Scientist: The target is the FKBP-type domain of FkpA, a prolyl isomerase from Buchnera aphidicola subsp. Schizaphis graminum: NAEITVHYKGSLINGTEFDSSYKRGKPITLMLKDVILGWQEGLKYIKKGGKIKLIIPPNLGYGSNRINEIPANSILIFDIELLDIKNI

The starting binder is a nanobody: DVQLVESGGGLVQAGGSLRVSCAASGRTSSIKAMGWFRQAPGKEREFVAAIIWSSDDTYYADSVKGRFTISRDSAKNTVYLQMNSLKPEDTAVYYCAAATIFIAFILDRESRYQYWGQGTQVTVSS

Predicted starting complex, target first:
Amino acid sequence: NAEITVHYKGSLINGTEFDSSYKRGKPITLMLKDVILGWQEGLKYIKKGGKIKLIIPPNLGYGSNRINEIPANSILIFDIELLDIKNI
Amino acid sequence: DVQLVESGGGLVQAGGSLRVSCAASGRTSSIKAMGWFRQAPGKEREFVAAIIWSSDDTYYADSVKGRFTISRDSAKNTVYLQMNSLKPEDTAVYYCAAATIFIAFILDRESRYQYWGQGTQVTVSS
Repeated sequence: NAEITVHYKGSLINGTEFDSSYKRGKPITLMLKDVILGWQEGLKYIKKGGKIKLIIPPNLGYGSNRINEIPANSILIFDIELLDIKNI
Repeated sequence: DVQLVESGGGLVQAGGSLRVSCAASGRTSSIKAMGWFRQAPGKEREFVAAIIWSSDDTYYADSVKGRFTISRDSAKNTVYLQMNSLKPEDTAVYYCAAATIFIAFILDRESRYQYWGQGTQVTVSS
């Protein structure tokens, strides 16, 4: 089990930004097992201090669920900065 | 399904303190985050505070920062809102909410929460 602390931006393929920790002014801390599958797979490729851009197909994101301004079956683009990671 | 029951509301004088509680039951292992929202008469329901269940990371609306503290008791599947330095404008029905689909990023929106309690009235007199 890993606990991660990240800054991130999420956008749709058309460029619409649906979420940003930078706009909230605070990174988020959460367990890796609780994030969408695309994050779980993608974050394996970076270490603390690293950055990655993930292009996440719907089946590794929110699938056919509409989530606020994110339409069903959306491809998600996340820019993620891994600020900390702890195994627990 | 998750069921949420708030308690602890009441009448309190300005400057006073009150703690409200929200007990979760049912499929509580699916909870990823819990939050508090409030609705004053004639106003839209607004975000107050949220806590991420696994990490205890907390989030607050600007209007309550420094006065309110959200916390939880993992053994009891209960979330608390400690409200200090209460003001008349804090008068509202306070609702507990739970998110079981972790969309990690926008905890201050009602649409992130799938389950809601019935609300508990907090009235702050001047």

How does it sit?

Colleague: It has no reliably predicted placement. All structures and changes in binding here are computed, not measured. Numbering runs sequentially along each chain, without an antibody scheme.

Scientist: What does a candidate with F102G and I106E in the binder's CDR3 do?

Colleague: The modelled interface is essentially unchanged. Removing a ring and adding a charge leaves the placement uncertain, so the start remains the running best.

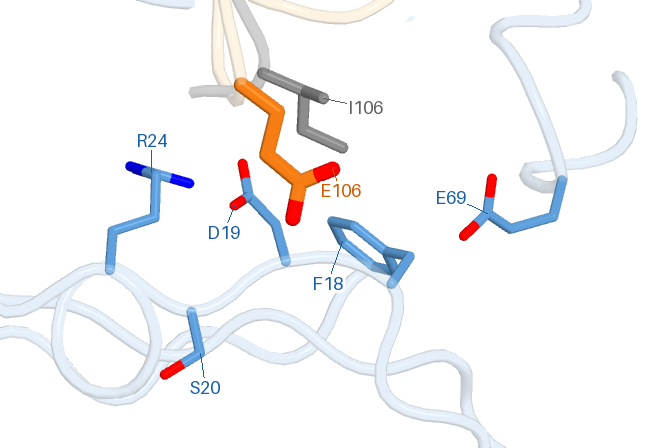
I106E near target F18, D19 and R24, with the old side chain gray, the new one orange and target residues blue. Dashes in these pictures mark polar contacts in a single prediction; the text goes by what most predictions agree on, which may be fewer bonds.

Scientist: And S55D with Y59L, in CDR2?

Colleague: The modelled interface deteriorates, and both are dropped. Neither design has a dependable pose, so contacts cannot explain why.

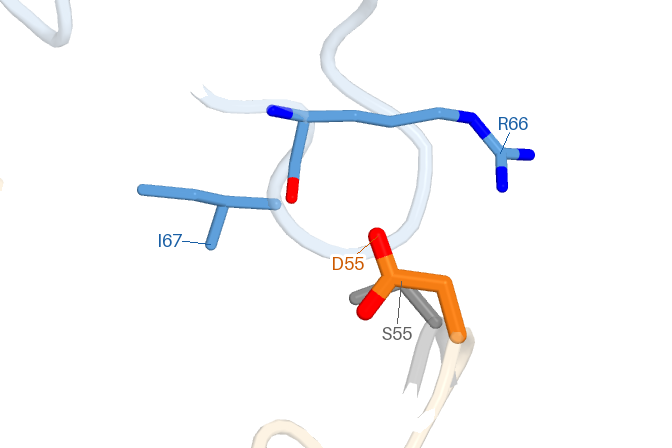
S55D near target R66 and I67, with the old binder laid onto the new pose.

Scientist: What about I101L in CDR3?

Colleague: It is expected to enhance affinity greatly, and becomes the running best. A defined pose appears, though L101 only grazes target Y62 and I67. Those contacts explain little; perhaps moving the side chain's branch away from the backbone lets the loop settle.

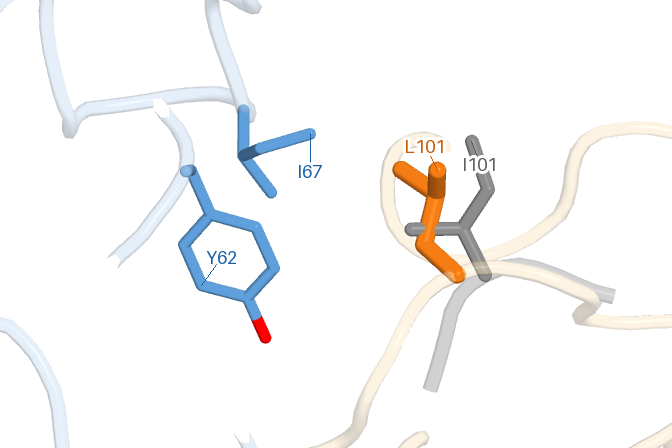
I101L beside target Y62 and I67.

Scientist: How do D57S in CDR2 and F102L fare?

Colleague: The modelled interface deteriorates sharply, so neither is kept. Binder D57 had a salt bridge to target K26 and a hydrogen bond to the T29 backbone, while binder F102 lay against target D34, V35 and I36. Now the pose is uncertain. Serine cannot form that salt bridge, but either substitution could be responsible.

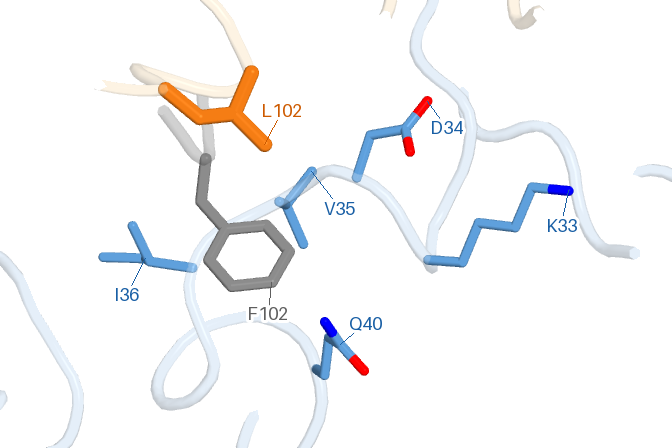
F102L near target D34, V35 and I36.

Scientist: Suppose F102L comes with D56G in CDR2 instead?

Colleague: The modelled interface improves, and both join the running best. L102 keeps the phenylalanine's contacts and also reaches target L37, while binder S111 gains hydrogen bonds to target N68. Position 56 makes no lasting contact either way. Since leucine is tolerated here, D57S looks the likelier cause of the previous loss.

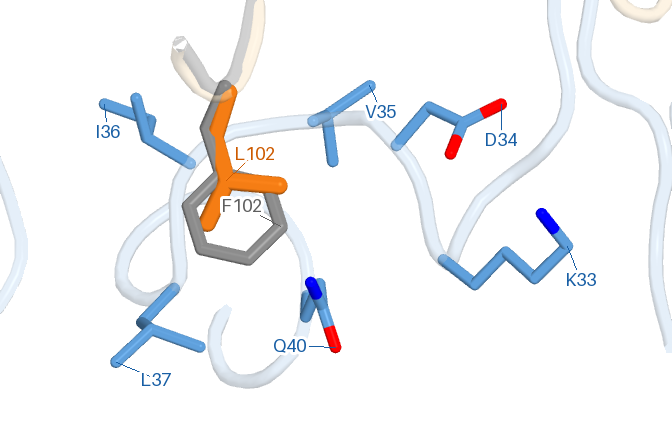
F102L beside target D34, V35, I36 and L37.

Scientist: What happens with A99T and L107G in CDR3?

Colleague: They are expected to reduce affinity substantially and are set aside. Neither position holds the target before or after, yet binder L102 loses target V35 and I36. I infer an indirect effect on loop shape, from threonine's bulk, glycine's flexibility or both.

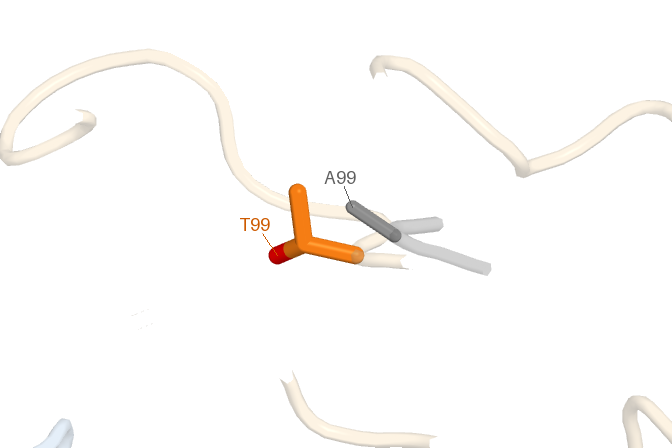
A99T, with no target residue close enough to be drawn.

Scientist: And S54T in CDR2 with L101I?

Colleague: The modelled interface deteriorates markedly, so neither stays. Binder residue 54 trades a hydrogen bond to the target's M31 backbone for one to D34. I101 loses the light touch on target Y62 and I67, and binder L102 leaves target D34 through I36. Undoing the earlier gain at 101 is the natural suspect, though it isn't isolated here.

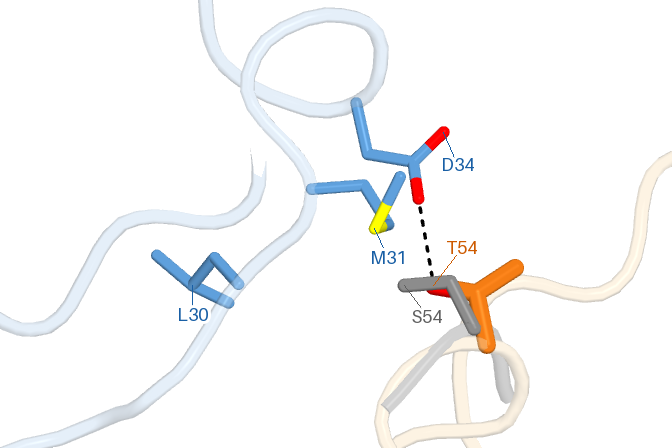
S54T beside target L30, M31 and D34.

Scientist: What does I103V do in CDR3?

Colleague: This candidate is expected to reduce affinity greatly and is discarded. I103 rested against target L30, with backbone-to-backbone hydrogen bonds to D34 and I36. V103 loses these and sits by target Y62 and I67. The shorter side chain may fail to hold the loop in register.

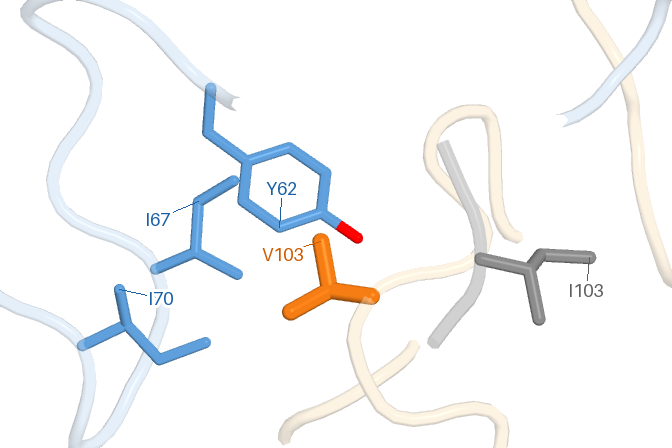
I103V near target Y62, I67 and I70, with the old binder laid onto the new pose.

Scientist: How about I106E by itself?

Colleague: The modelled interface deteriorates severely, so isoleucine stays. It lay against target D19 and hydrogen-bonded to it through its own backbone; with glutamate, the pose becomes unreliable. A negative charge beside that aspartate is plausibly repelled.

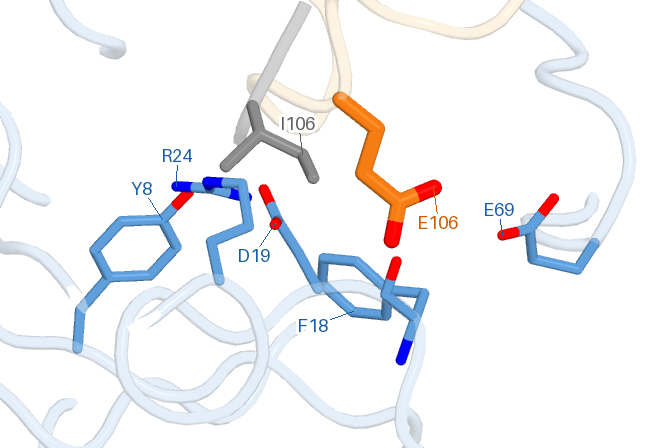
I106E near target F18, D19 and R24.

Scientist: And R112K in CDR3?

Colleague: A large drop in affinity is predicted, and arginine stays. R112 only brushed target I67, yet lysine leaves no dependable pose despite keeping the charge. That faint contact doesn't account for the result.

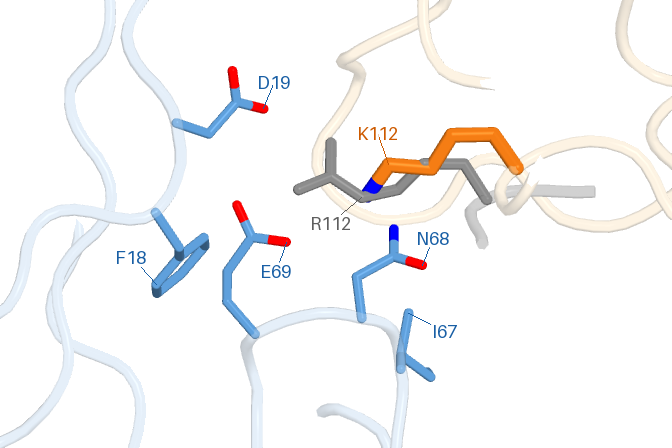
R112K near target I67, N68 and E69.

Scientist: What comes of A104I with R109M, both in CDR3?

Colleague: The modelled interface deteriorates steeply, and both are rejected. A104 nestled among target I36, W39, Y62 and F78. Isoleucine keeps W39 but shifts toward Y8, I28 and L30, suggesting it is too bulky for the original fit. Methionine at 109 also gives up arginine's salt bridge to target E69 and hydrogen bond to the F18 backbone, so either could matter.

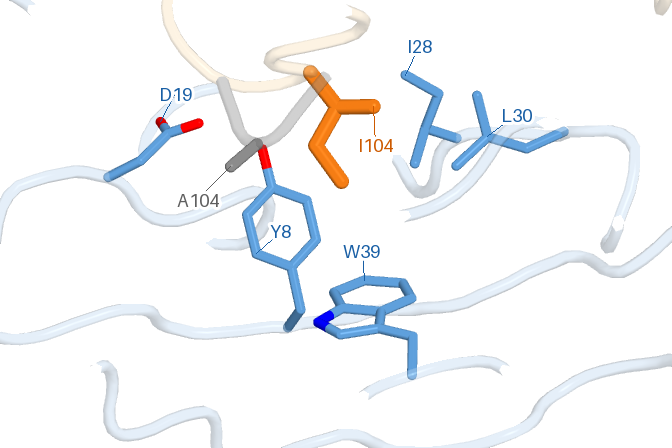
A104I near target Y8, I28, L30 and W39, with the old binder laid onto the new pose.

Scientist: What about Y59Q in CDR2?

Colleague: It is expected to reduce affinity considerably and isn't adopted. The tyrosine leaned on target K26 and I28, whereas glutamine just skims R24 and I28. A broad ring probably covers the hydrocarbon parts of those side chains better than a flexible amide does.

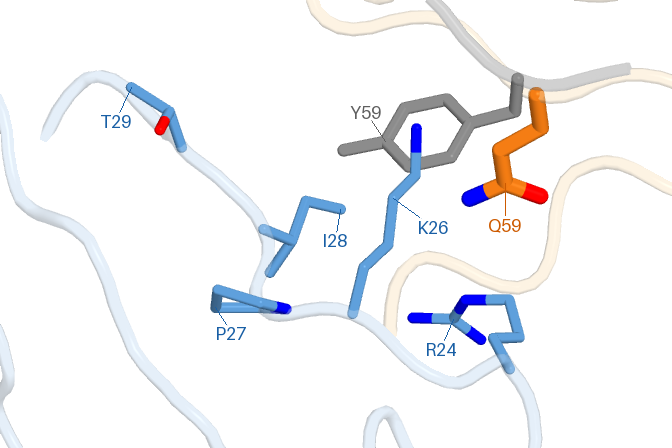
Y59Q near target R24, K26 and I28.

Scientist: How does a candidate with Y59F, L102R and A104P do?

Colleague: The modelled interface improves, and all three enter the running best. F59 keeps the contacts with target K26 and I28, so the hydroxyl seems dispensable. R102 still lies along target D34 through I36 and adds hydrogen bonds to the K33 and V35 backbone. P104 fits the aromatic pocket, touching target Y8, W39 and F78 and retaining the backbone hydrogen bond to Y62. Proline may also stiffen the loop, but the credit can't be divided.

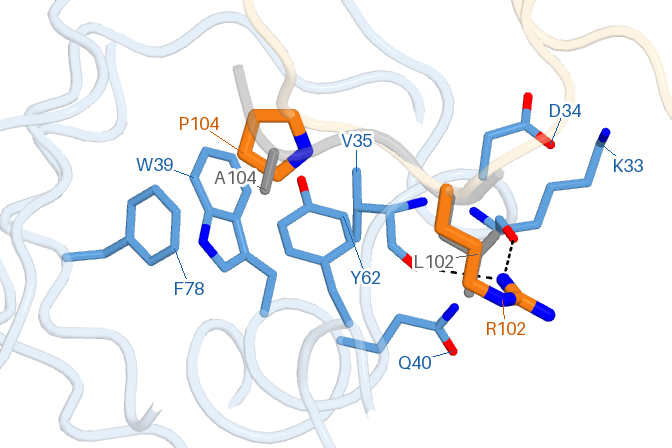
L102R and A104P among target K33, D34, V35, W39, Y62 and F78.

Scientist: And I103Q with S111Y in CDR3?

Colleague: Expected affinity holds about level, so the running best stands. Q103 preserves the contact with target L30 and the backbone bonds to D34 and I36, which suggests that reach matters more here than hydrophobicity. Y111 rests against target N68 instead of hydrogen-bonding to it, and binder R109 loses its salt bridge to target E69.

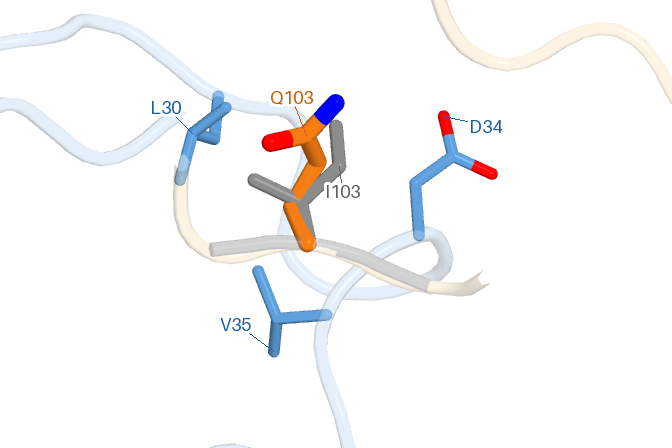
I103Q beside target L30, D34 and V35.

Scientist: What do S55T, D57K and F59Y do in CDR2?

Colleague: Together they are expected to reduce affinity sharply, and none is kept. Binder residues 55 and 57 both lose hydrogen bonds to the target's T29 backbone, although Y59 gains one. K57 also replaces the salt bridge to target K26 with a like charge. That reversal is my main suspect, given the earlier loss involving D57S.

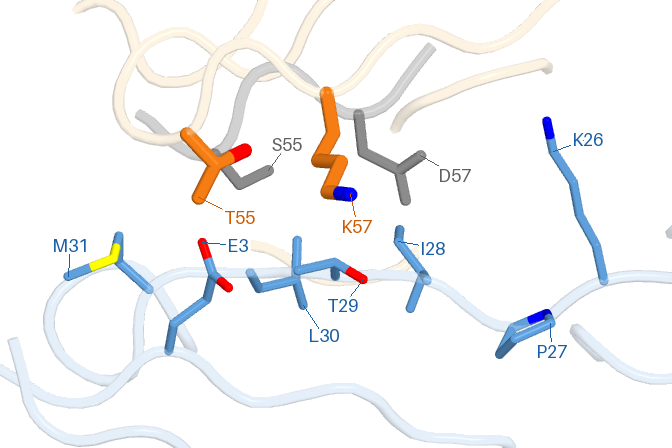
S55T and D57K near target E3, K26, T29 and M31.

Scientist: How about S54N with S111T?

Colleague: The modelled interface improves, and both are carried forward. N54, like serine, touches target M31 and hydrogen-bonds to D34, while T111 retains the hydrogen bond to target N68. With the same partners as before, the contacts don't reveal why.

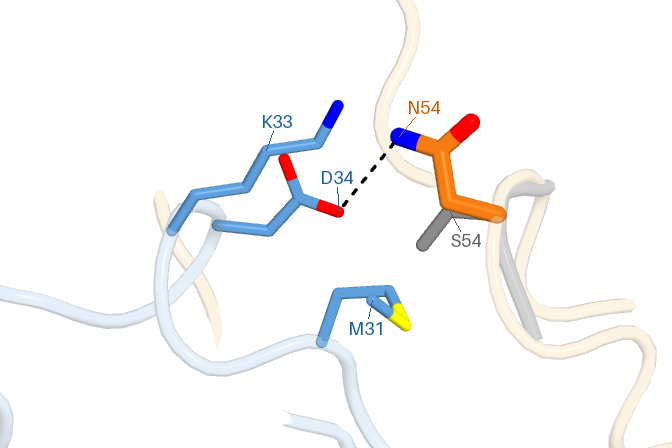
S54N beside target M31, K33 and D34.

Scientist: And R102I with I106V?

Colleague: The modelled interface deteriorates strongly, and both are dropped. I102 loses arginine's hydrogen bonds and touches only target V35. V106 keeps target D19 but loses the contact isoleucine had with F18. Both side chains may simply be too short.

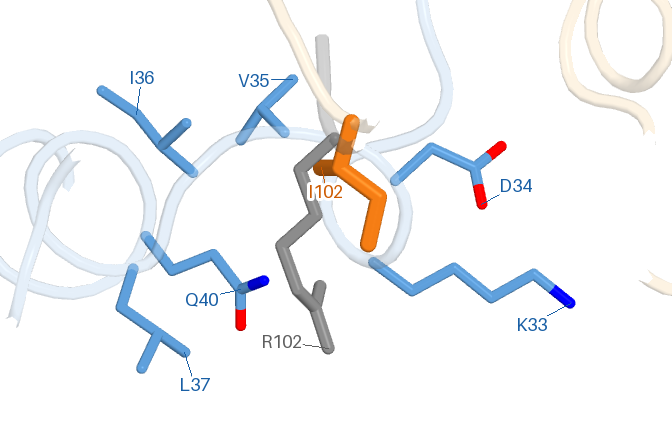
R102I near target K33, D34, V35 and I36.

Scientist: Which design is best overall?

Colleague: The one carrying S54N, D56G, Y59F, I101L, F102R, A104P and S111T. Its pose is confidently predicted, and it is expected to bind far more strongly than the start.

Its sequence is: DVQLVESGGGLVQAGGSLRVSCAASGRTSSIKAMGWFRQAPGKEREFVAAIIWNSGDTFYADSVKGRFTISRDSAKNTVYLQMNSLKPEDTAVYYCAAATLRIPFILDRETRYQYWGQGTQVTVSS

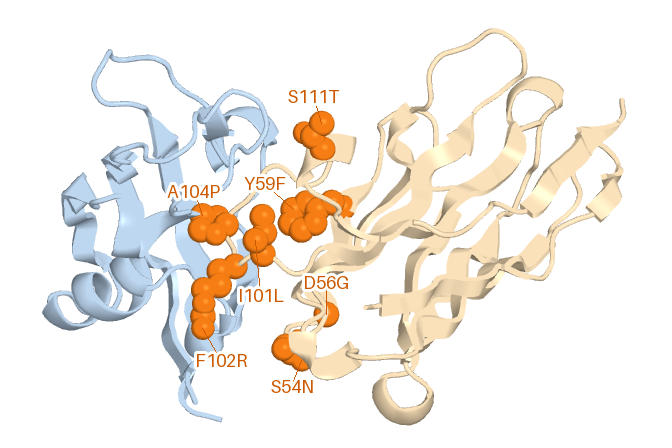
The final complex, with the target pale blue, the binder pale orange and side chains that differ from the start as orange spheres.

Scientist: So what does this target want from a binder?

Colleague: In CDR3, the predictions favor leucine at 101, a long side chain such as arginine at 102 along target K33 through I36, and enough reach at 103 to meet target L30 while the backbone pairs with D34 and I36. They favor a compact residue such as proline at 104 among target Y8, W39 and F78, and isoleucine at 106 against target F18 and D19. Binder R109, T111 and R112 cover target I67 through E69.

In CDR2, they favor an aromatic ring at 59 over target K26 and I28, aspartate at 57 to pair with K26, and modest hydrogen-bonding side chains at 54 and 55 for target D34 and T29.

They argue against an acid at 106, valine at 103, glutamine at 59 and lysine at 112. Less certainly, because other substitutions came along, they disfavor removing the acid at 57, crowding 104 and disturbing 99 or 107, which may support the loop without touching the target.